An arginine on a helix of the target meets three binder side chains at once: a glutamate, a methionine and another arginine. It belongs to the radical SAM core domain of biotin synthase from Neorickettsia sennetsu, paired here with a 64-residue minibinder. All structures and binding changes come from computation, not measurement.

Target sequence: NEVQLAMLLSVKTGGCPENCSYCPQSAHYDTGLRKEPVMHVEKVLEAAKRAVELGATRFCIGAAWRGPRGKDLDIVCEMISRIKKLGLETCASLGLLSYEQAVSLKAAGLDFYNHNIDTSQEYYSKIITTRRFSDRIETLENVAKAGLKICSGGILGMGESNEDRIKMLVELSHLSFPPESIPINKLIPIPGTPLAEKNAVDPLDFVRIIALARIMFPK

Starting binder: RPRLRIIIFLYPMNDPDLPPGEVEVVTVDFVDEDGRPVATVEVRYERDPDGILMVLVKRTRHRR

The predicted pose of the binder on its target:
Amino acid sequence: NEVQLAMLLSVKTGGCPENCSYCPQSAHYDTGLRKEPVMHVEKVLEAAKRAVELGATRFCIGAAWRGPRGKDLDIVCEMISRIKKLGLETCASLGLLSYEQAVSLKAAGLDFYNHNIDTSQEYYSKIITTRRFSDRIETLENVAKAGLKICSGGILGMGESNEDRIKMLVELSHLSFPPESIPINKLIPIPGTPLAEKNAVDPLDFVRIIALARIMFPK
Amino acid sequence: RPRLRIIIFLYPMNDPDLPPGEVEVVTVDFVDEDGRPVATVEVRYERDPDGILMVLVKRTRHRR
Repeated sequence: NEVQLAMLLSVKTGGCPENCSYCPQSAHYDTGLRKEPVMHVEKVLEAAKRAVELGATRFCIGAAWRGPRGKDLDIVCEMISRIKKLGLETCASLGLLSYEQAVSLKAAGLDFYNHNIDTSQEYYSKIITTRRFSDRIETLENVAKAGLKICSGGILGMGESNEDRIKMLVELSHLSFPPESIPINKLIPIPGTPLAEKNAVDPLDFVRIIALARIMFPK
Repeated sequence: RPRLRIIIFLYPMNDPDLPPGEVEVVTVDFVDEDGRPVATVEVRYERDPDGILMVLVKRTRHRR
């Protein structure tokens, strides 16, 4: 068997200005999450050291914001640099990025950027209205041009059709740079979000979409 | 290569019911159309004494 072990840490939780229907971090929904300030670098490093102790090879940070602004980018770059020095692969999900921001993150030691498109362009606006589909595509192009490896995929079970699922994969195939990985995620309904009551995805449909993705992205 | 990730909404993952110092583990198995195991994803949630949620994701591919 092959084993991959990664640690994930939210460095900014709650209070996100986006209204993604699946997300408990949004300020638009009452999900029980409190808005927290950006975590101190020393606390992030403490968690990264624990990840090393537990045998993790990758450390991923995320932030509940539209995108980093001002000092936040500098703080995150410091986090990434410190994590990288521990010998971990670095991954981040920080919302929308400009090309310049992506270059800064790359220079700090960021290896992967995780930024989903969530669903097809046609279905997207039923899930998210505070952020355009094109904004996500622009970020993916920016990070790829900066030399970051991309992890981009979507979420199944949000009310979309199988046709929407296929269209999502087609849209990923049209990216200027191929994603390093394509996460295909199953919705976990979270109380307090608009999608809290959605039914589970048919397991057979899920497997079929995975199989199609492997055909479409053979590398 | 395309990869299956079932747990995107575990990140950032808050379980408001997980007290400080506590650990919760969730395991998800993936099978092919014949029912044969292809991967297992184990997600470990740990809340430290300061209330910080750490999420460890272990992905096992069962064979080649």

That arginine is target R50. Nearby, the binder's fourth strand forms backbone hydrogen bonds with target E2, Q4, A6 and L8. Each candidate makes substitutions in the running best, initially the starting binder.

## Candidate 1

Evaluate L to K at position 56, K to I at 58 and R to K at 61: better binder, worse binder, or equivalent?

Result: A worse binder is predicted. Beforehand, binder L56 rests against target L5, M7 and L54, binder K58 against target V3 and L5, and binder R61 forms a salt bridge with target E2. The candidate has no reliable pose. Placing a charge in a hydrophobic patch is a plausible cost, but no substitution is isolated.

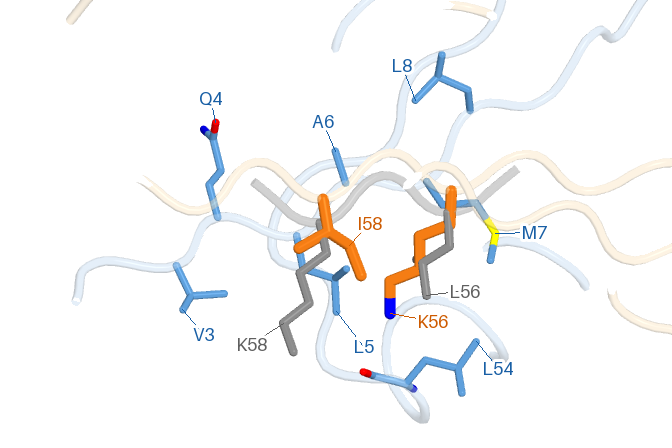
The substitutions at 56 and 58 on the earlier pose, with old side chains gray, new ones orange and target residues, including V3, L5 and M7, blue. These views use one predicted model apiece and draw its polar contacts as dashes; a bond that most other predictions lack is treated as absent in the text.

## Candidate 2

Does M to E at position 54, with R to P at 59, favour or disfavour binding?

Result: The pair disfavours predicted binding. Binder M54 originally lies against target M7, A47 and R50, while binder R59 pairs with the backbone of target Q4. The new placement is uncertain. Glutamate is less suited to nonpolar packing and proline lacks an amide hydrogen for strand pairing, so either could be responsible.

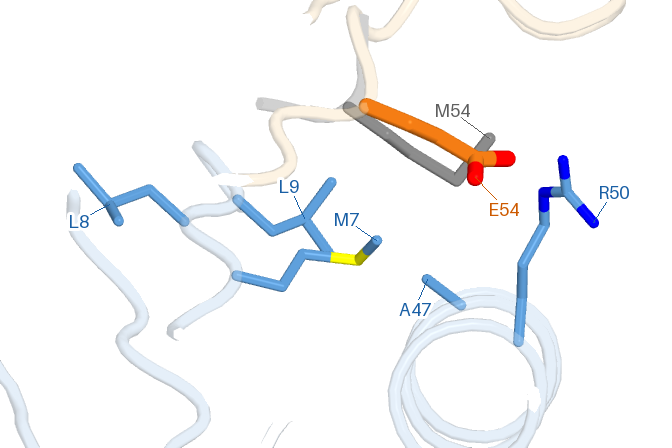
M to E at position 54 on the earlier pose, near target M7, A47 and R50.

## Candidate 3

What is the expected binding outcome of V to K at position 55?

Result: Probably unchanged binding, so valine stays. Both residues make the same backbone hydrogen bond with target L8, which may explain the tolerance. New contacts elsewhere, including binder P12 with target Y22, bring no net advantage.

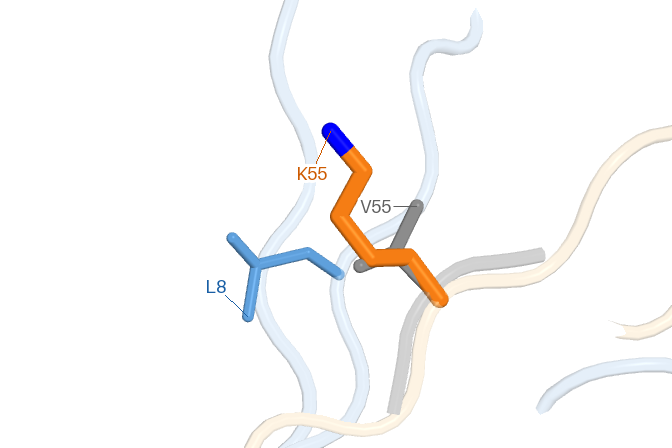
V to K at position 55, beside target L8.

## Candidate 4

Does R to S at position 3 reduce the binder's hold on the target?

Result: No, the modelled hold is about the same. Binder R3, in a loop, has no consistent partner, whereas serine touches target K219. Binder F9 also gains a backbone bond with target I184, yet the running best stands.

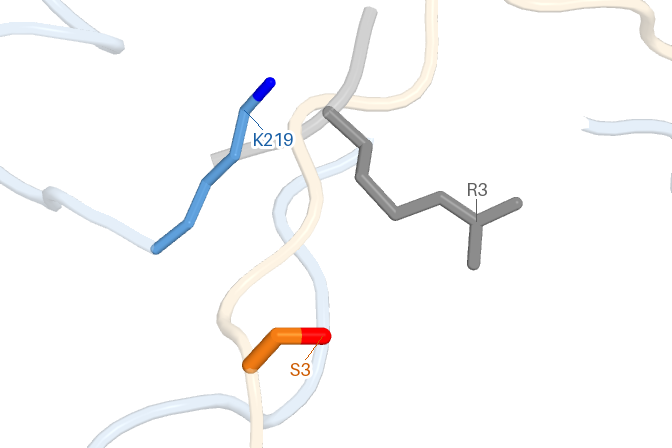
R to S at position 3 near target K219, with the old binder laid onto the new pose.

## Candidate 5

Evaluate L to M at position 4 and I to L at 52: better, worse, or equivalent?

Result: Equivalent in predicted binding, and neither is kept. Binder position 4 goes from grazing target I210 to lying against target P178, P179 and F217. Position 52 retains target M39 and K43 and adds L9. Both substitutions preserve hydrophobic character, and the extra contacts do not translate into a gain.

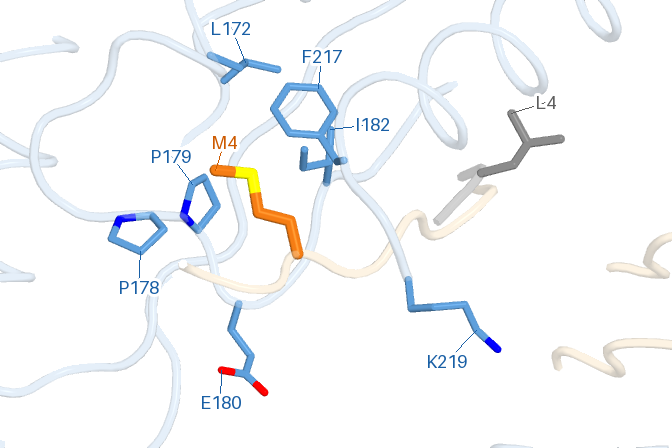
L to M at position 4 near target P178, P179 and F217, with the old binder on the new pose.

## Candidate 6

Does L to I at position 4, with F to R at 9, favour or disfavour binding?

Result: The pair favours predicted binding and enters the running best. Binder position 4 trades a faint contact with target I210 for one with I182. Position 9, on the first strand, goes from brushing target K186 and I188 to brushing N114, N185 and K186. Arginine may suit these polar neighbours, but such light contacts neither explain the gain nor single out a substitution.

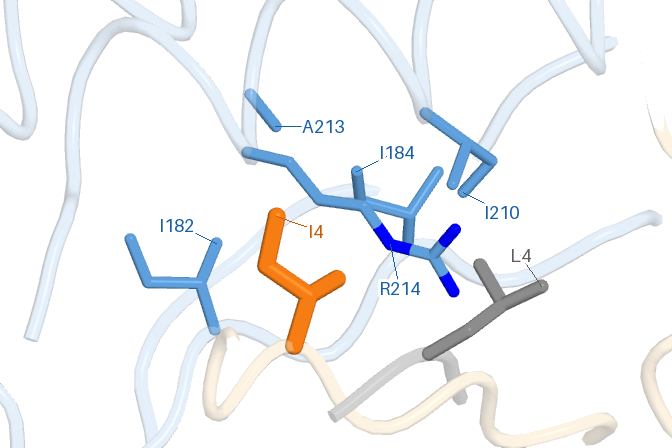
L to I at position 4 near target I182 and I210, with the old binder on the new pose.

## Candidate 7

What is the expected outcome of R to Y at position 3 and R to P at 61?

Result: Probably greatly diminished binding, with no dependable pose. In the running best, binder R3 touches target K219 and binder R61 pairs with the backbone of target E2. Proline could disrupt that pairing, though the tyrosine may also contribute.

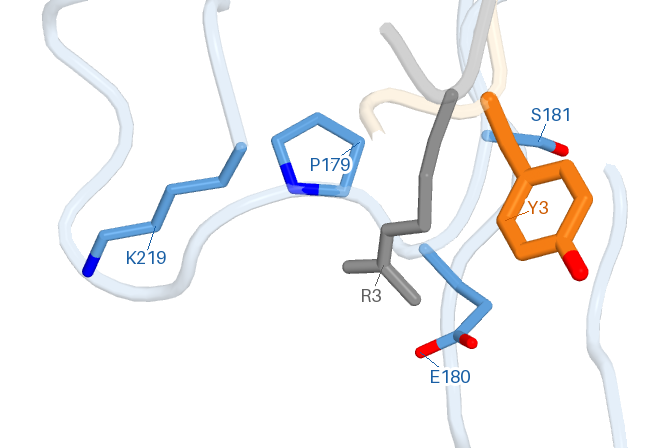
R to Y at position 3, near target E180 and K219.

## Candidate 8

Do I to F at position 4, L to A at 10 and V to Y at 57 reduce the binder's hold?

Result: Yes, the computed hold is much reduced. Binder I4 and L10 have little target contact to lose, but V57 bonds to the backbone of target A6 and leans on target L8. Tyrosine might crowd that spot, although three substitutions and an unresolved pose leave the cause open.

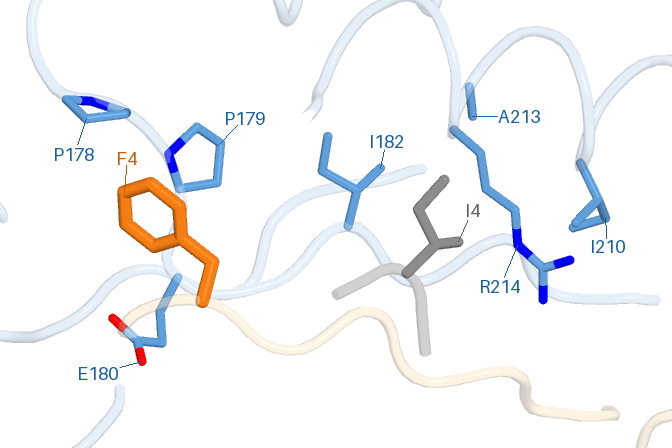
I to F at position 4 on the earlier pose, near target P179, I182 and I210.

## Candidate 9

Evaluate R to P at position 5: better, worse, or equivalent?

Result: A worse binder is predicted. Binder R5 skims target Q4, S181 and I182, while proline skims only S181. Little contact is lost, so the cost may lie in proline's constrained backbone, which fits a strand poorly.

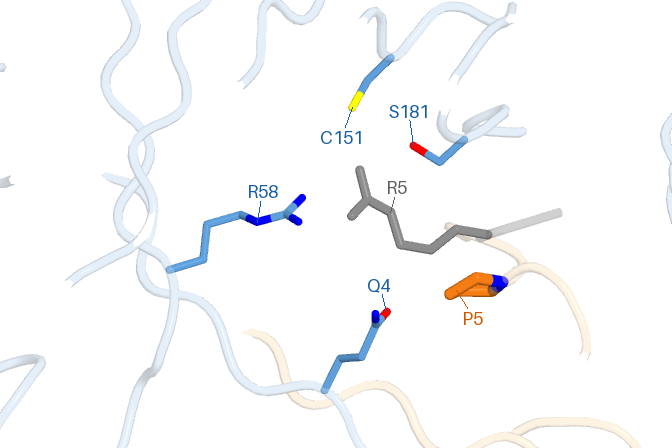
R to P at position 5, near target Q4 and S181.

## Candidate 10

Does V to T at position 55 favour or disfavour binding?

Result: It strongly disfavours predicted binding in this design. Binder V55 pairs with the backbone of target L8, and the candidate cannot be placed reliably. Threonine resembles valine in shape, and lysine is tolerated here in candidate 3, so the contacts offer no explanation.

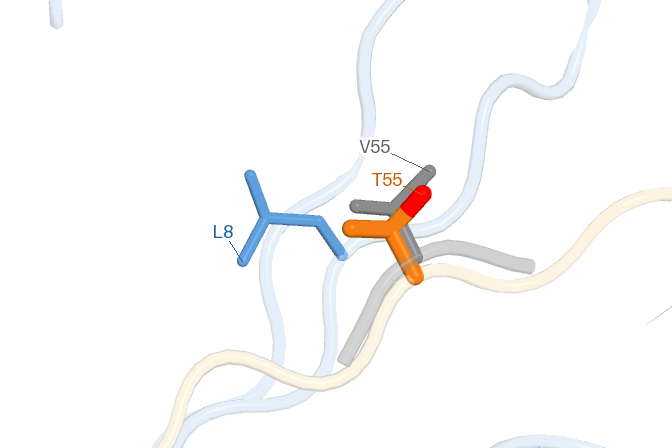
V to T at position 55, beside target L8.

## Candidate 11

What is the expected outcome of R to V at position 59?

Result: Probably diminished binding. Binder R59 makes both a backbone pairing and a further hydrogen bond with target Q4. Valine's short nonpolar side chain may suit that glutamine less well, but there is no trustworthy pose to check.

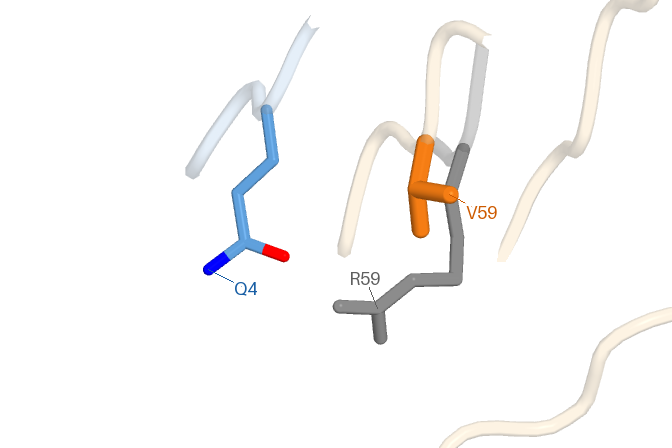
R to V at position 59, beside target Q4.

## Candidate 12

Do I to E at position 7, V to E at 28 and E to M at 33 reduce the binder's hold?

Result: No, the predicted hold becomes much firmer, and all three join the running best. Where binder I7 only grazes target P183 and I184, E7 rests on target S181 and forms backbone bonds with I182 and I184. Positions 28 and 33 previously lack steady partners. Now binder E28 forms a salt bridge with target K186, and binder M33 lies against target L204 and R208. Strand pairing, complementary charge and nonpolar packing may all help, but their shares cannot be separated.

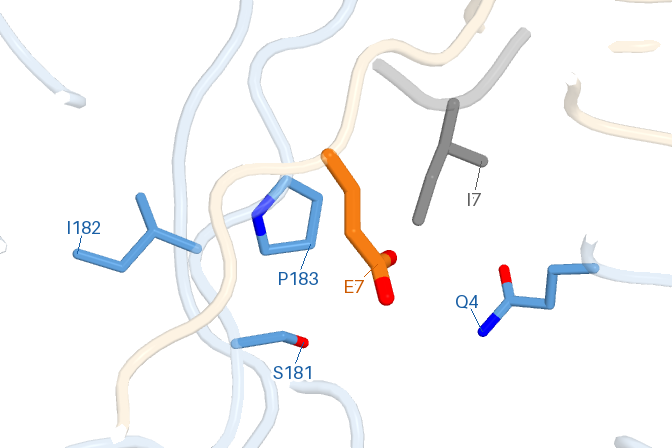
I to E at position 7 near target S181, I182 and P183, with the old binder on the new pose.

## Candidate 13

Evaluate R to I at position 59: better, worse, or equivalent?

Result: Worse in predicted binding. Isoleucine keeps the backbone pairing with target Q4 but loses arginine's additional hydrogen bond. Together with valine's result, this suggests that branched nonpolar side chains fit here less well than a long polar one.

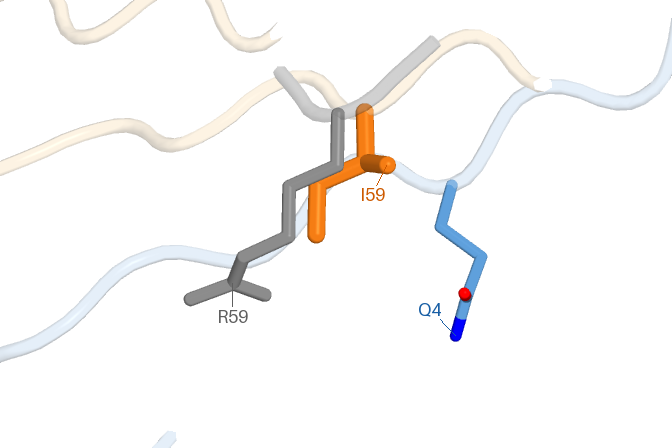
R to I at position 59, beside target Q4.

## Candidate 14

Do P to I at position 2, I to Y at 4 and D to Y at 50 favour or disfavour binding?

Result: They are predicted to do neither, and none is kept. Binder position 2 loses a faint touch on target P218. Position 4 keeps target F217 but exchanges P179 and I182 for P178. Position 50 replaces its salt bridge to target K43 with packing. The effects may be small or may cancel.

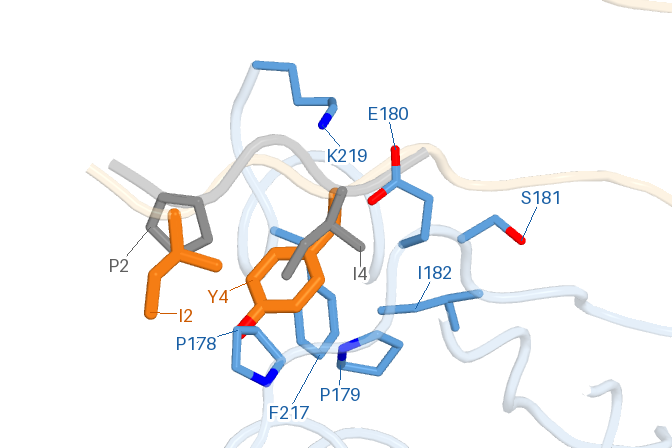
I to Y at position 4 and P to I at 2, near target P178, P179 and F217.

## Candidate 15

What is the expected outcome of R to K at position 9?

Result: Probably diminished binding. Binder R9 now lies against target P183 and N185, with backbone bonds to I184 and K186. Lysine meets target Y22, I155 and N185 and keeps only the K186 bond. The pose shifts, and despite new contacts elsewhere, binder R5 loses its backbone bond with target E180. Positive charge alone seems insufficient to keep this strand seated.

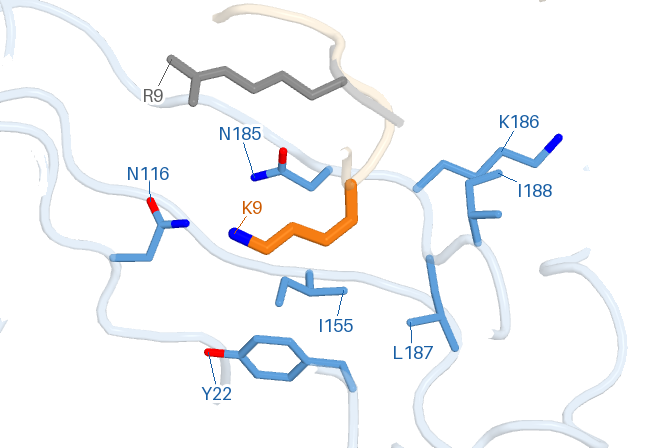
R to K at position 9 near target Y22, N185 and K186, with the old binder on the new pose.

## Candidate 16

Do Y to L at position 11, R to K at 61 and H to N at 62 reduce the binder's hold?

Result: Yes, the modelled hold is reduced. Binder position 11 gains target L187 but loses Y22 and the backbone bond with I188. Position 61 still pairs with target E2 and sheds a like-charge approach to R214, while position 62 still brushes target N1. The contacts point toward the lost tyrosine, though it is not tested alone.

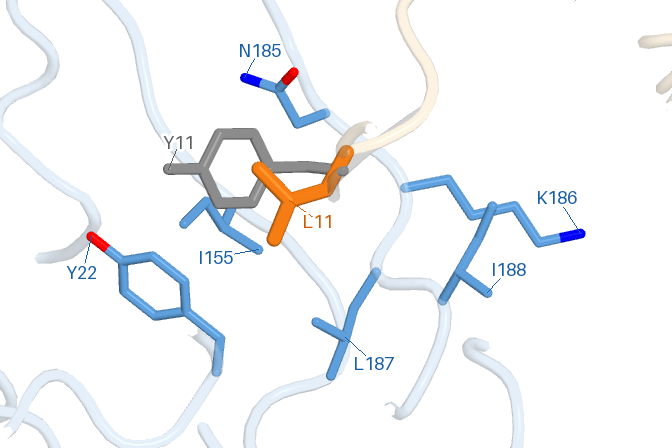
Y to L at position 11, near target Y22, L187 and I188.

## Candidate 17

Evaluate V to T at position 55 in the present running best: better, worse, or equivalent?

Result: A better binder is predicted, and threonine is kept. The backbone bond with target L8 persists. Elsewhere, binder I4 gains packing and a backbone bond with target P218, and binder E7 gains a hydrogen bond to target S181. Binder N14 leaves target P24, and binder R59 loses its additional bond to target Q4, so that bond appears dispensable. The same substitution fares far worse in candidate 10, before positions 7, 28 and 33 change. Its effect seems to depend on the surrounding design, and local contacts do not explain the reversal.

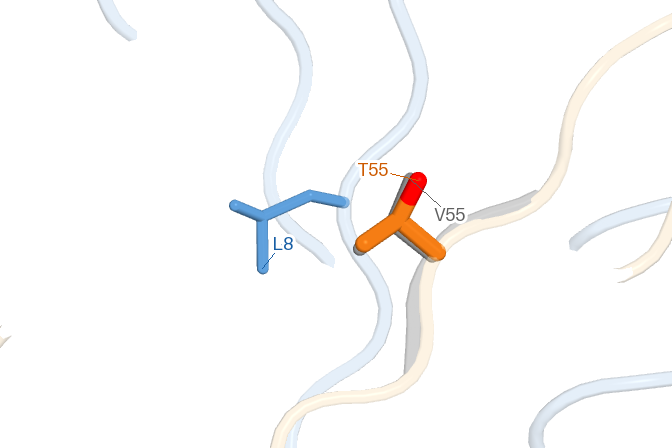
V to T at position 55, beside target L8.

## What the target wants

Candidate 17 is the best overall, with far better predicted binding than the start. It carries I4, E7, R9, E28, M33 and T55.

Final binder: RPRIRIEIRLYPMNDPDLPPGEVEVVTEDFVDMDGRPVATVEVRYERDPDGILMTLVKRTRHRR

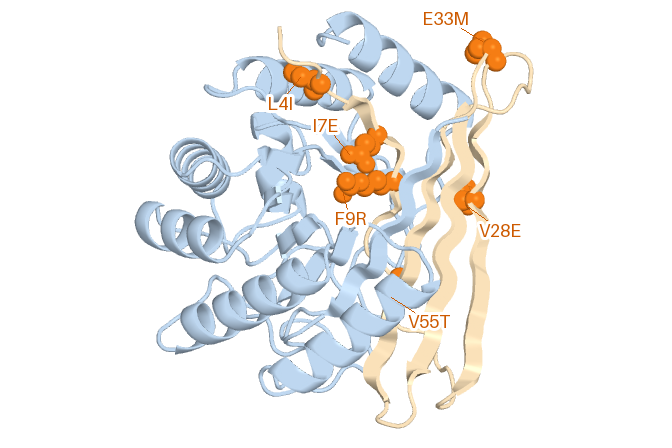
The whole final complex, with the target pale blue, the binder pale orange and side chains that differ from the start as orange spheres.

The predictions favour a binder that pairs with two target strands. Binder positions 55, 57, 59 and 61 follow the target backbone from L8 to E2, while positions 5, 7, 9 and 11 follow it from E180 to I188. On the fourth strand, the best design keeps hydrophobic M54, L56 and V57, and arginine outperforms valine or isoleucine at 59. On the first, arginine outperforms lysine at 9, and an aromatic residue at 11 reaches target Y22.

Around these strands, the favoured design places acidic side chains at 28, 46 and 48 opposite target K186, R50 and K43, respectively. It also sets glutamate at 7 beside target S181 and methionine at 33 against target L204 and R208. Binder loop positions 3 and 4 appear more permissive.

The predictions argue against proline in the pairing strands and, more tentatively because the substitutions come in groups, against charge at 54 or 56 and bulk at 57. Threonine at 55 is favoured in only one of two settings, so even a conservative substitution needs judging in the design that will carry it.